# Mutating a nanobody against a cyanobacterial Uma2 family endonuclease

The binder covers a largely hydrophobic surface on a Uma2 family endonuclease from Cyanophyceae, formed by strands, neighboring loops and a helix near the end of the chain. The binder is a nanobody, with three variable loops (CDR1, CDR2 and CDR3) on a conserved framework. Every structure and binding outcome here comes from computation, not from experiment.

Target sequence, possibly one domain of the protein: MQSIIQNPDSVKLIVEVVSTNWRDDYYNKLRDYEEMGIEEYWILDYAALGARKFIGNPKQPTIFVCHLVDGEYQMTSFTGNSPIVSPTFPQFNLSAQEIFDLAL

Starting nanobody: QVQLVESGGGLVQAGDSLRLSCAASGRTGLIMIMGWFRQAPGKERERVASIIISDGSTDYADSVKGRFTISRDNAKRTLYLQMNTLKPEDTAVYYCAALWFPGGIYWGQGTQVTVSS

This is the structural model for those sequences.
Amino acid sequence: MQSIIQNPDSVKLIVEVVSTNWRDDYYNKLRDYEEMGIEEYWILDYAALGARKFIGNPKQPTIFVCHLVDGEYQMTSFTGNSPIVSPTFPQFNLSAQEIFDLAL
Amino acid sequence: QVQLVESGGGLVQAGDSLRLSCAASGRTGLIMIMGWFRQAPGKERERVASIIISDGSTDYADSVKGRFTISRDNAKRTLYLQMNTLKPEDTAVYYCAALWFPGGIYWGQGTQVTVSS
């Protein structure tokens, strides 16, 4: 799995694109970024590689937004045509499907 | 503000090659995904190729696999589409697109590619 580091002068958001090592994104990196105090962490599971407890049964492409609240991430999932909510960037108004249509 | 400007289109013969460029300019931010799309007259816009910026992973429409190559130059903030063995069915307006967080998806104005038989 690869990562994207945003706003290197002021890290407000990190986005990770899931690869075959999906556990790293859902567990290790999530914990690390939470401990670092990164306000928002996104997991882009466009290939539906994560475990069913995260992305459902049957598996489907999913975007997770983890928002830091009192030192802990609150994780919200987005699929299909529902608008993604970014608490840090409230003007963001794309759906998961719109993002996936760019990549797939 | 963010702008994507395509160039390199033109009129060519079947079997020829073209290289399209897409220059990204303006306010900096996170570019997560870039891609090339095309729209032929009377048809819906279709994705031609895409690249995930973080790892360089690419994806291609079946109709162009083996003939087209997407690439980018991070230093110049430029996306490329190398189009080899062009066919008349490749005739379309080609658009560059980028997912630019947090602003969303941005599109260029397009560059015409016409392939005569």

Residues are numbered sequentially along each chain, not by an antibody scheme. At the start, binder Ile33, Phe37, Arg47 and Ser50 gather around the target's terminal residues, Leu102 to Leu104, while CDR3 lies across aliphatic and aromatic side chains. All mutations are in the binder, and each variant is compared with the parent sequence, meaning the best design up to that point.

## CDR3 and the neighboring loops

With phenylalanine 101 to leucine, computed binding goes up, and the variant becomes the parent sequence. Both side chains rest against target Trp42 and Phe92, but leucine trades target Leu13 for Val15. A smaller, nonaromatic group may fit this hydrophobic patch more comfortably.

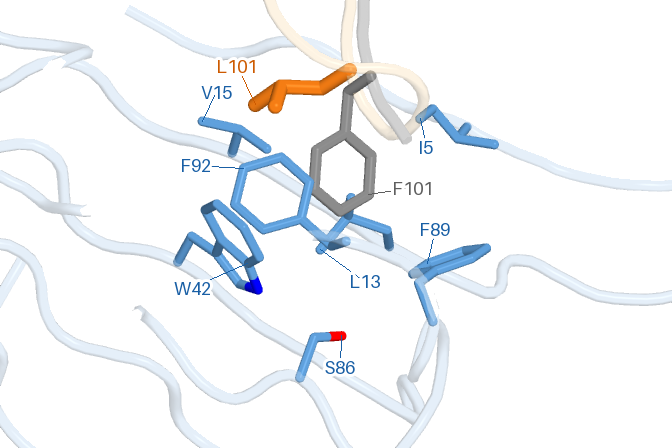
Phenylalanine 101 to leucine, with the old side chain gray, the new one orange and target residues, including Leu13, Val15, Trp42 and Phe92, blue. Only one of the repeated predictions is pictured each time, with dashes for its possible hydrogen bonds; the description keeps to bonds found in a majority of the models.

Aspartate 55 to asparagine together with proline 102 to aspartate is predicted to be very harmful. In the parent, binder Asp55 only grazes target Met1 and Ser19, whereas binder Pro102 lies against target Ile5 and Phe89. The variant cannot be placed reliably on the target. A charge among nonpolar neighbors is a plausible cause, though the pair does not isolate it.

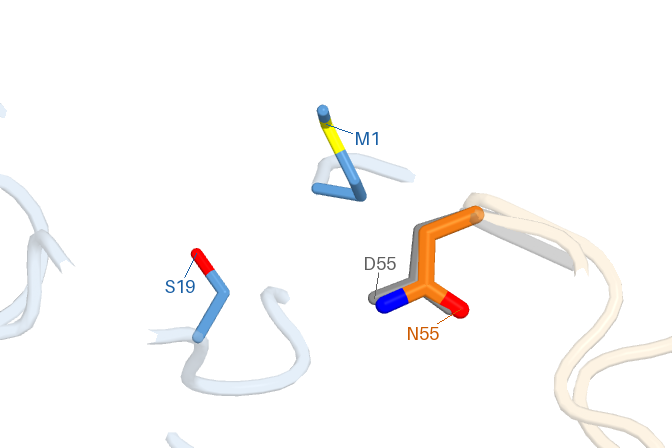
Aspartate 55 to asparagine near target Met1 and Ser19, overlaid on the parent's pose.

Combining leucine 101 to phenylalanine with isoleucine 105 to phenylalanine sends computed binding far down. Binder Leu101 contacts target Val15, Trp42 and Phe92 in the parent, and binder Ile105 meets target Leu94, Glu98 and Leu102. No dependable complex emerges with both rings present, perhaps because they crowd the interface.

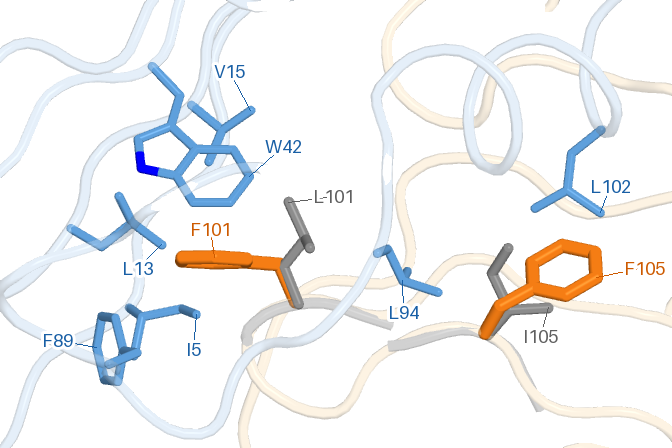
Leucine 101 and isoleucine 105 to phenylalanine near target Trp42, Leu94 and Leu102, overlaid on the parent's pose.

Leucine 30 to glutamine increases predicted affinity and is carried forward. In CDR1, leucine touches target Ser3, Ile4 and Ile5, while glutamine keeps only Ser3. A polar side chain may suit this spot beside the start of the target chain, but the contacts alone do not explain the gain.

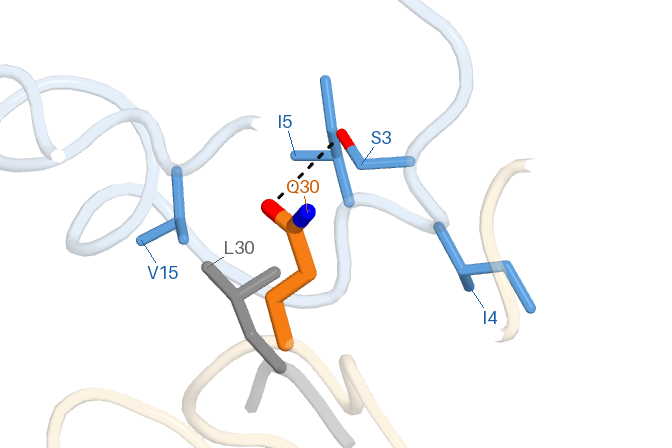
Leucine 30 to glutamine beside target Ser3, Ile4 and Ile5.

Leucine 99 to asparagine is computed to be highly unfavorable. This CDR3 leucine sits against Ile99 in the target's helix, and with asparagine the binder's position becomes uncertain. A shorter, polar amide probably substitutes poorly in a contact between hydrocarbons.

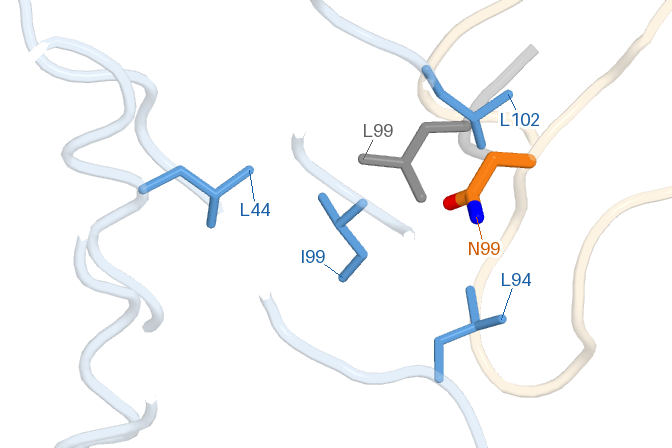
Leucine 99 to asparagine among target Leu44, Leu94, Ile99 and Leu102.

In CDR2, serine 54 to phenylalanine is expected to hurt binding. Serine brushes target Gln2 and Val17, whereas the ring leans on target Met1. Chain ends are often mobile, so this contact may offer little in return for the added bulk.

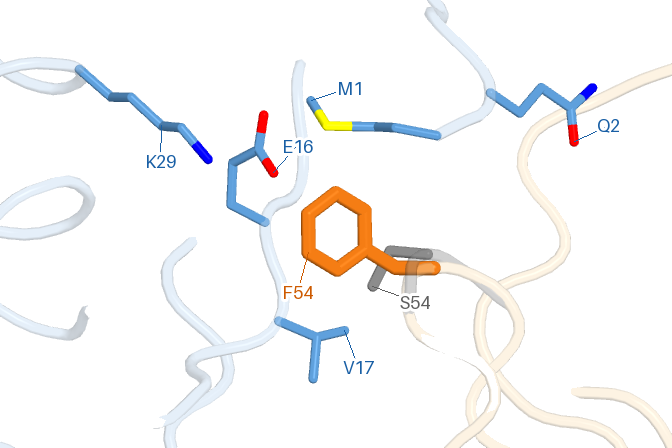
Serine 54 to phenylalanine near target Met1, Gln2 and Val17.

Predicted affinity decreases sharply with proline 102 to lysine. Proline nestles against target Leu13 and Phe89, and the lysine variant has no trustworthy docked arrangement. The mutation brings charge to a nonpolar site and removes a ring that restrains the CDR3 backbone, and either could matter.

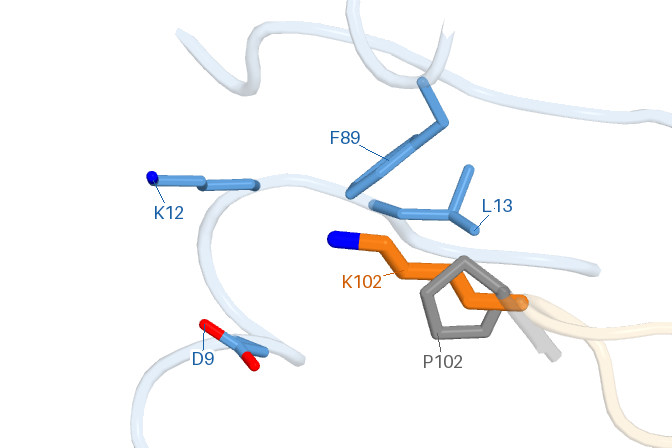
Proline 102 to lysine near target Leu13 and Phe89, overlaid on the parent's pose.

Leucine 101 to valine is predicted to be harmless but brings no clear gain, so leucine stays. Valine retains target Val15 and Trp42 without reaching Phe92, and binder Ile105 loses target Leu102. The site appears to tolerate a smaller aliphatic group.

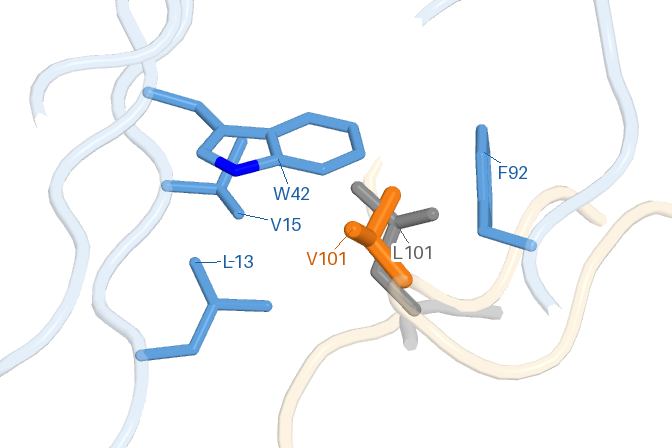
Leucine 101 to valine beside target Val15, Trp42 and Phe92.

Glutamine 30 to leucine with glycine 104 to threonine is computed to be strongly unfavorable. The binder shifts, and its residue 30 moves from target Ser3 to Phe89. Binder Gly104 skims target Phe92 and Leu94, but threonine finds no lasting partner. Binder Leu101 loses target Val15 and Trp42, and binder Ile52 loses target Tyr46. Binder Met32 gains target Trp42 and binder Ser54 hydrogen-bonds to the backbone of target Val15, but binder Asp55 approaches the like charge of target Glu16. The rearrangement seems a poor trade, attributable to neither mutation alone.

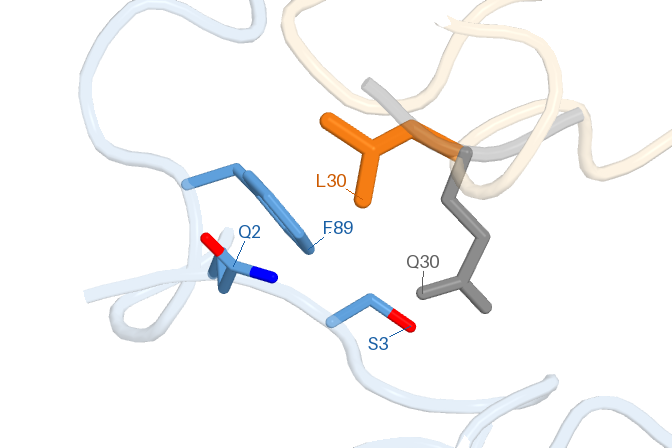
Glutamine 30 to leucine with target Gln2, Ser3 and Phe89, the parent overlaid on the variant's pose.

Computed binding goes down with isoleucine 105 to valine. Isoleucine spans target Leu94 and Leu102, while valine, one carbon smaller, touches only Leu102. The extra reach probably helps CDR3 bridge the target's loop and helix.

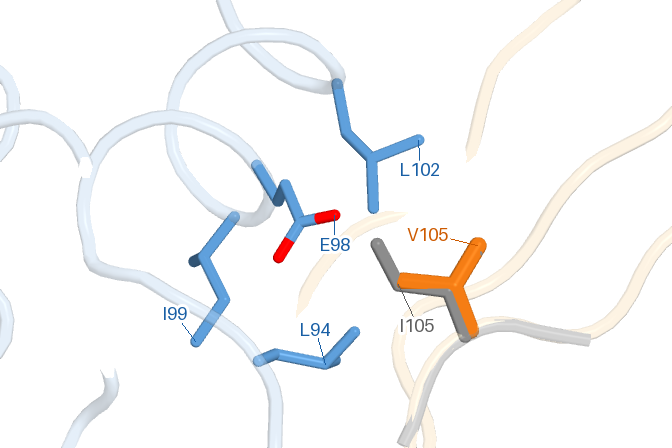
Isoleucine 105 to valine near target Leu94, Glu98 and Leu102.

## CDR1 and the target's strands

Glycine 26 to serine plus glycine 29 to methionine leaves predicted affinity about the same, and the parent sequence is kept. Neither CDR1 position has a persistent contact with the target before or after, which fits the neutral result.

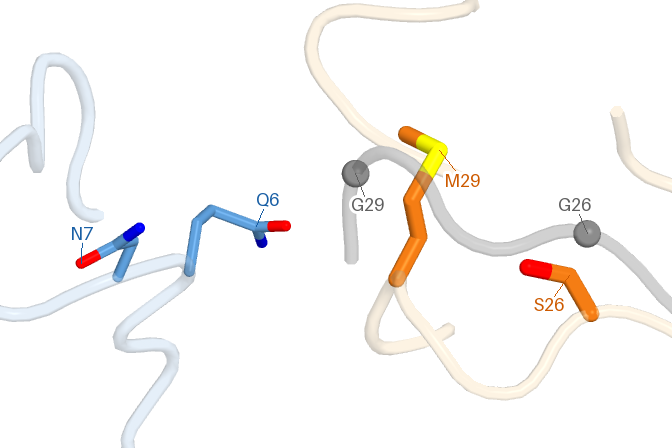
Glycine 26 to serine and glycine 29 to methionine, with target Gln6 and Asn7.

Glycine 26 to alanine with methionine 32 to histidine is predicted to be very helpful, and both mutations enter the parent sequence. Binder residue 26 still makes no stable contact. Methionine touches target Val15 and Val17, histidine touches only Val15, and binder Asp59 newly meets target Leu104. A subtle change in loop shape or seating could be responsible, but the contacts do not account for so large a gain or show which mutation supplies it.

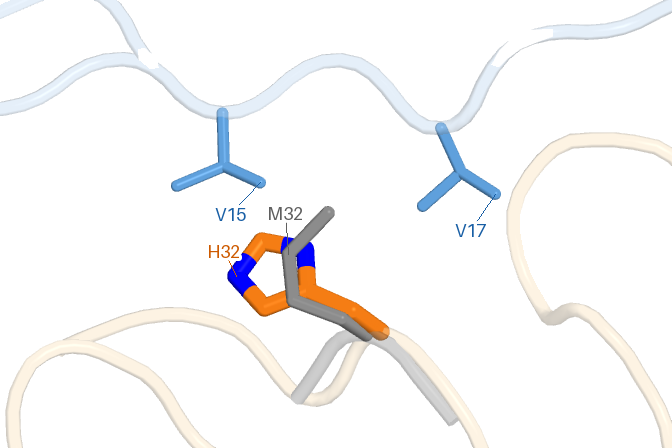
Methionine 32 to histidine beside target Val15 and Val17.

## The hydrophobic patch beneath CDR3

Leucine 101 to glutamate greatly decreases predicted affinity. Leucine contacts target Val15, Trp42, Leu44 and Phe92, whereas glutamate keeps Val15 and otherwise turns to Ile5 and Leu13. Binder Asp59, Pro102 and Ile105 also lose target Leu104, Leu13 and Leu102, respectively. The likely cause is the cost of burying a carboxylate in a nonpolar site.

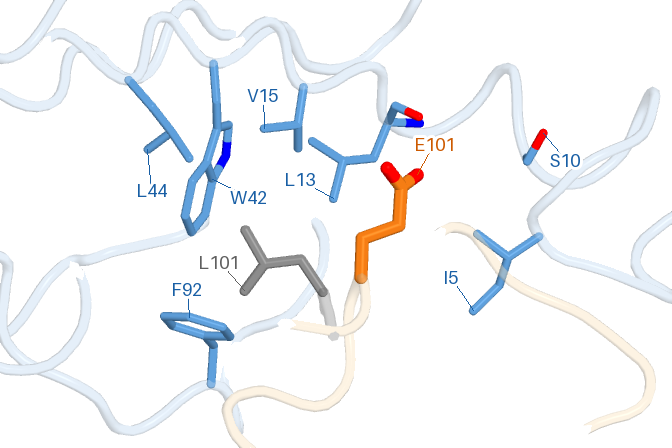
Leucine 101 to glutamate among target Ile5, Leu13, Val15, Trp42 and Phe92.

On its own, proline 102 to aspartate is expected to hurt binding badly. Proline's contacts with target Leu13 and Phe89 give way to an unreliable complex. Since both charges fare poorly, the site seems to need proline's nonpolar surface, its rigidity, or both.

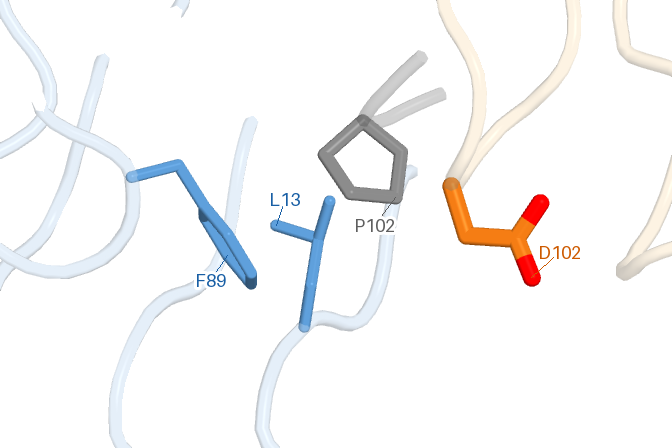
Proline 102 to aspartate near target Leu13 and Phe89, overlaid on the parent's pose.

Computed binding drops steeply for leucine 101 to tyrosine with proline 102 to alanine. The parent's residues together cover target Leu13, Val15, Trp42, Leu44, Phe89 and Phe92, while the variant finds no convincing placement. A bulky ring bearing a hydroxyl and a looser backbone may both contribute.

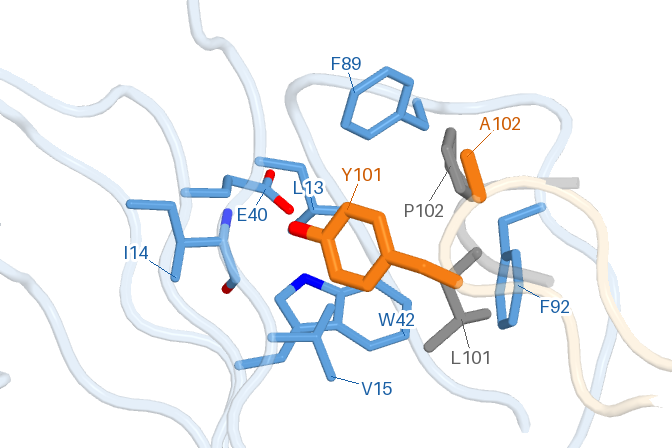
Leucine 101 to tyrosine and proline 102 to alanine near target Trp42, Phe89 and Phe92, overlaid on the parent's pose.

Leucine 99 to isoleucine is predicted to be very harmful. Both isomers touch target Ile99 and Leu102. Binder Arg47 and Ala97 gain contact with target Leu102, while binder Asp59 loses target Leu104. These modest changes hardly explain the large loss, though branching next to the backbone may fit poorly here.

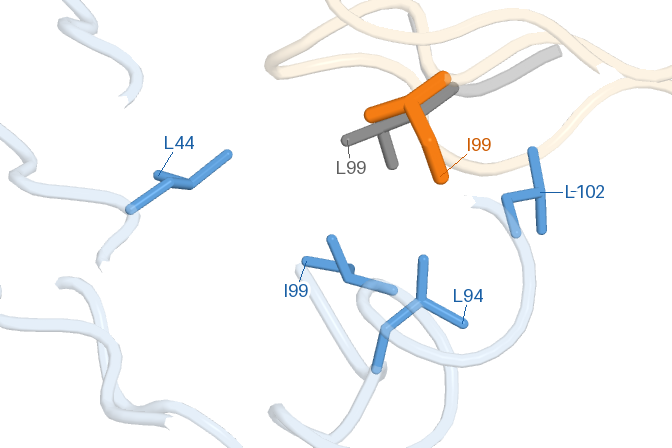
Leucine 99 to isoleucine beside target Ile99 and Leu102.

As a single mutation, leucine 101 to phenylalanine is computed to be unfavorable. The ring keeps all of leucine's partners and adds target Leu13, but binder Pro102 loses that same residue and binder Asp59 loses target Leu104. The larger side chain seems to gain contact at the expense of the overall fit.

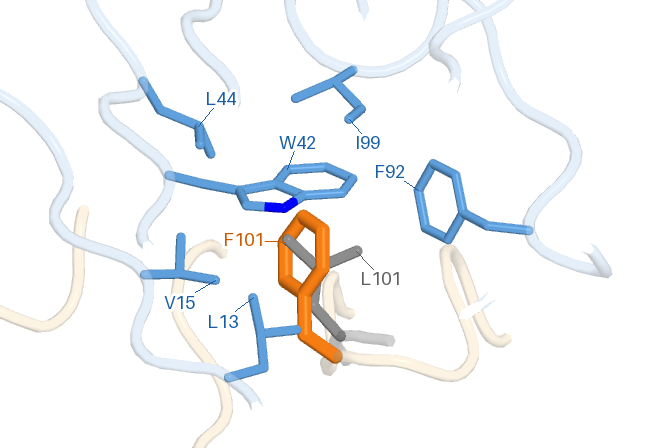
Leucine 101 to phenylalanine among target Leu13, Val15, Trp42, Leu44 and Phe92.

## CDR2 and the target's C terminus

Serine 50 to phenylalanine brings a large decrease in predicted affinity. Serine rests on target Ala103 and hydrogen-bonds to its backbone, while the variant yields no credible complex. The ring cannot form that bond and is probably too large for the space.

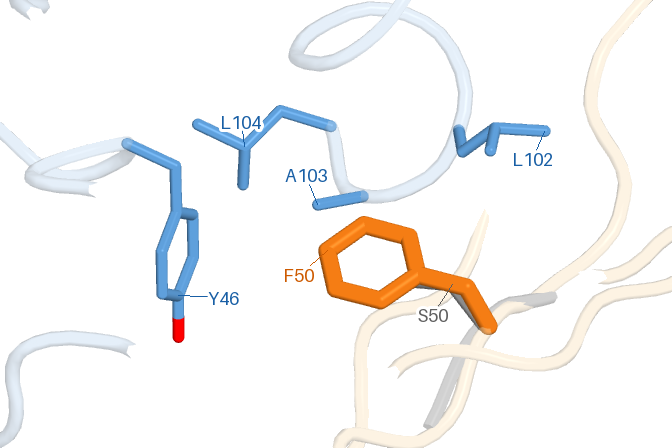
Serine 50 to phenylalanine near target Tyr46, Ala103 and Leu104, overlaid on the parent's pose.

With serine 50 to alanine, computed binding goes down. Alanine still touches target Ala103 but lacks the hydrogen bond. Binder Arg47 gains target Leu102, and binder Asp59 loses target Leu104. Because alanine adds no bulk, the result suggests that the hydroxyl itself contributes.

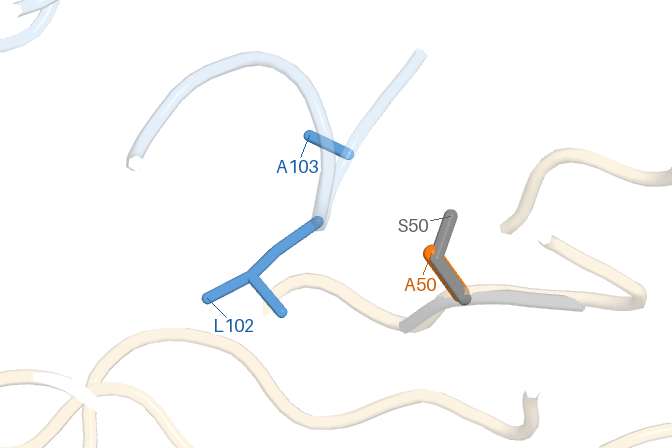
Serine 50 to alanine beside target Leu102 and Ala103.

## The whole interface

The best design carries glycine 26 to alanine, leucine 30 to glutamine, methionine 32 to histidine and phenylalanine 101 to leucine. Its computed binding is far above that of the starting nanobody, and its interface is predicted with confidence.

Final nanobody: QVQLVESGGGLVQAGDSLRLSCAASARTGQIHIMGWFRQAPGKERERVASIIISDGSTDYADSVKGRFTISRDNAKRTLYLQMNTLKPEDTAVYYCAALWLPGGIYWGQGTQVTVSS

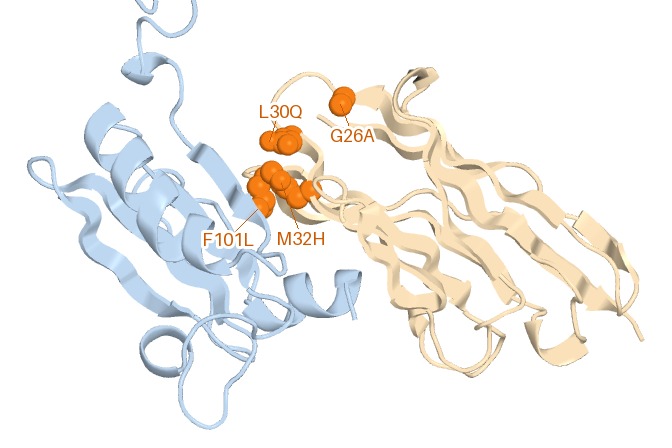
The final complex, with the target pale blue, the binder pale orange and side chains that differ from the start as orange spheres.

The predictions favor a CDR3 that meets this target with nonpolar side chains of the proper shape. Binder position 101 prefers leucine, or about equally valine, against target Val15 and Trp42. Proline suits binder position 102 over target Leu13 and Phe89, leucine suits binder position 99 against the helix, and isoleucine at binder position 105 reaches both target Leu94 and Leu102.

At the target's C terminus, the predictions favor a small hydrogen-bonding serine at binder position 50. Binder Ile33, Phe37, Arg47 and Asp59 also contact this segment, with Arg47 hydrogen-bonded to the backbone of target Leu104, and binder Ile52 covers target Val17 and Tyr46, although no variant tests these positions. In CDR1, Gln30 is preferred to leucine, and Ala26 and His32 are favored as a pair.

The changes predicted to be worth avoiding are charge at binder positions 101 and 102, aromatic bulk at 50, 54 and 101, a shorter side chain at 105, and either asparagine or the closely related isoleucine at 99.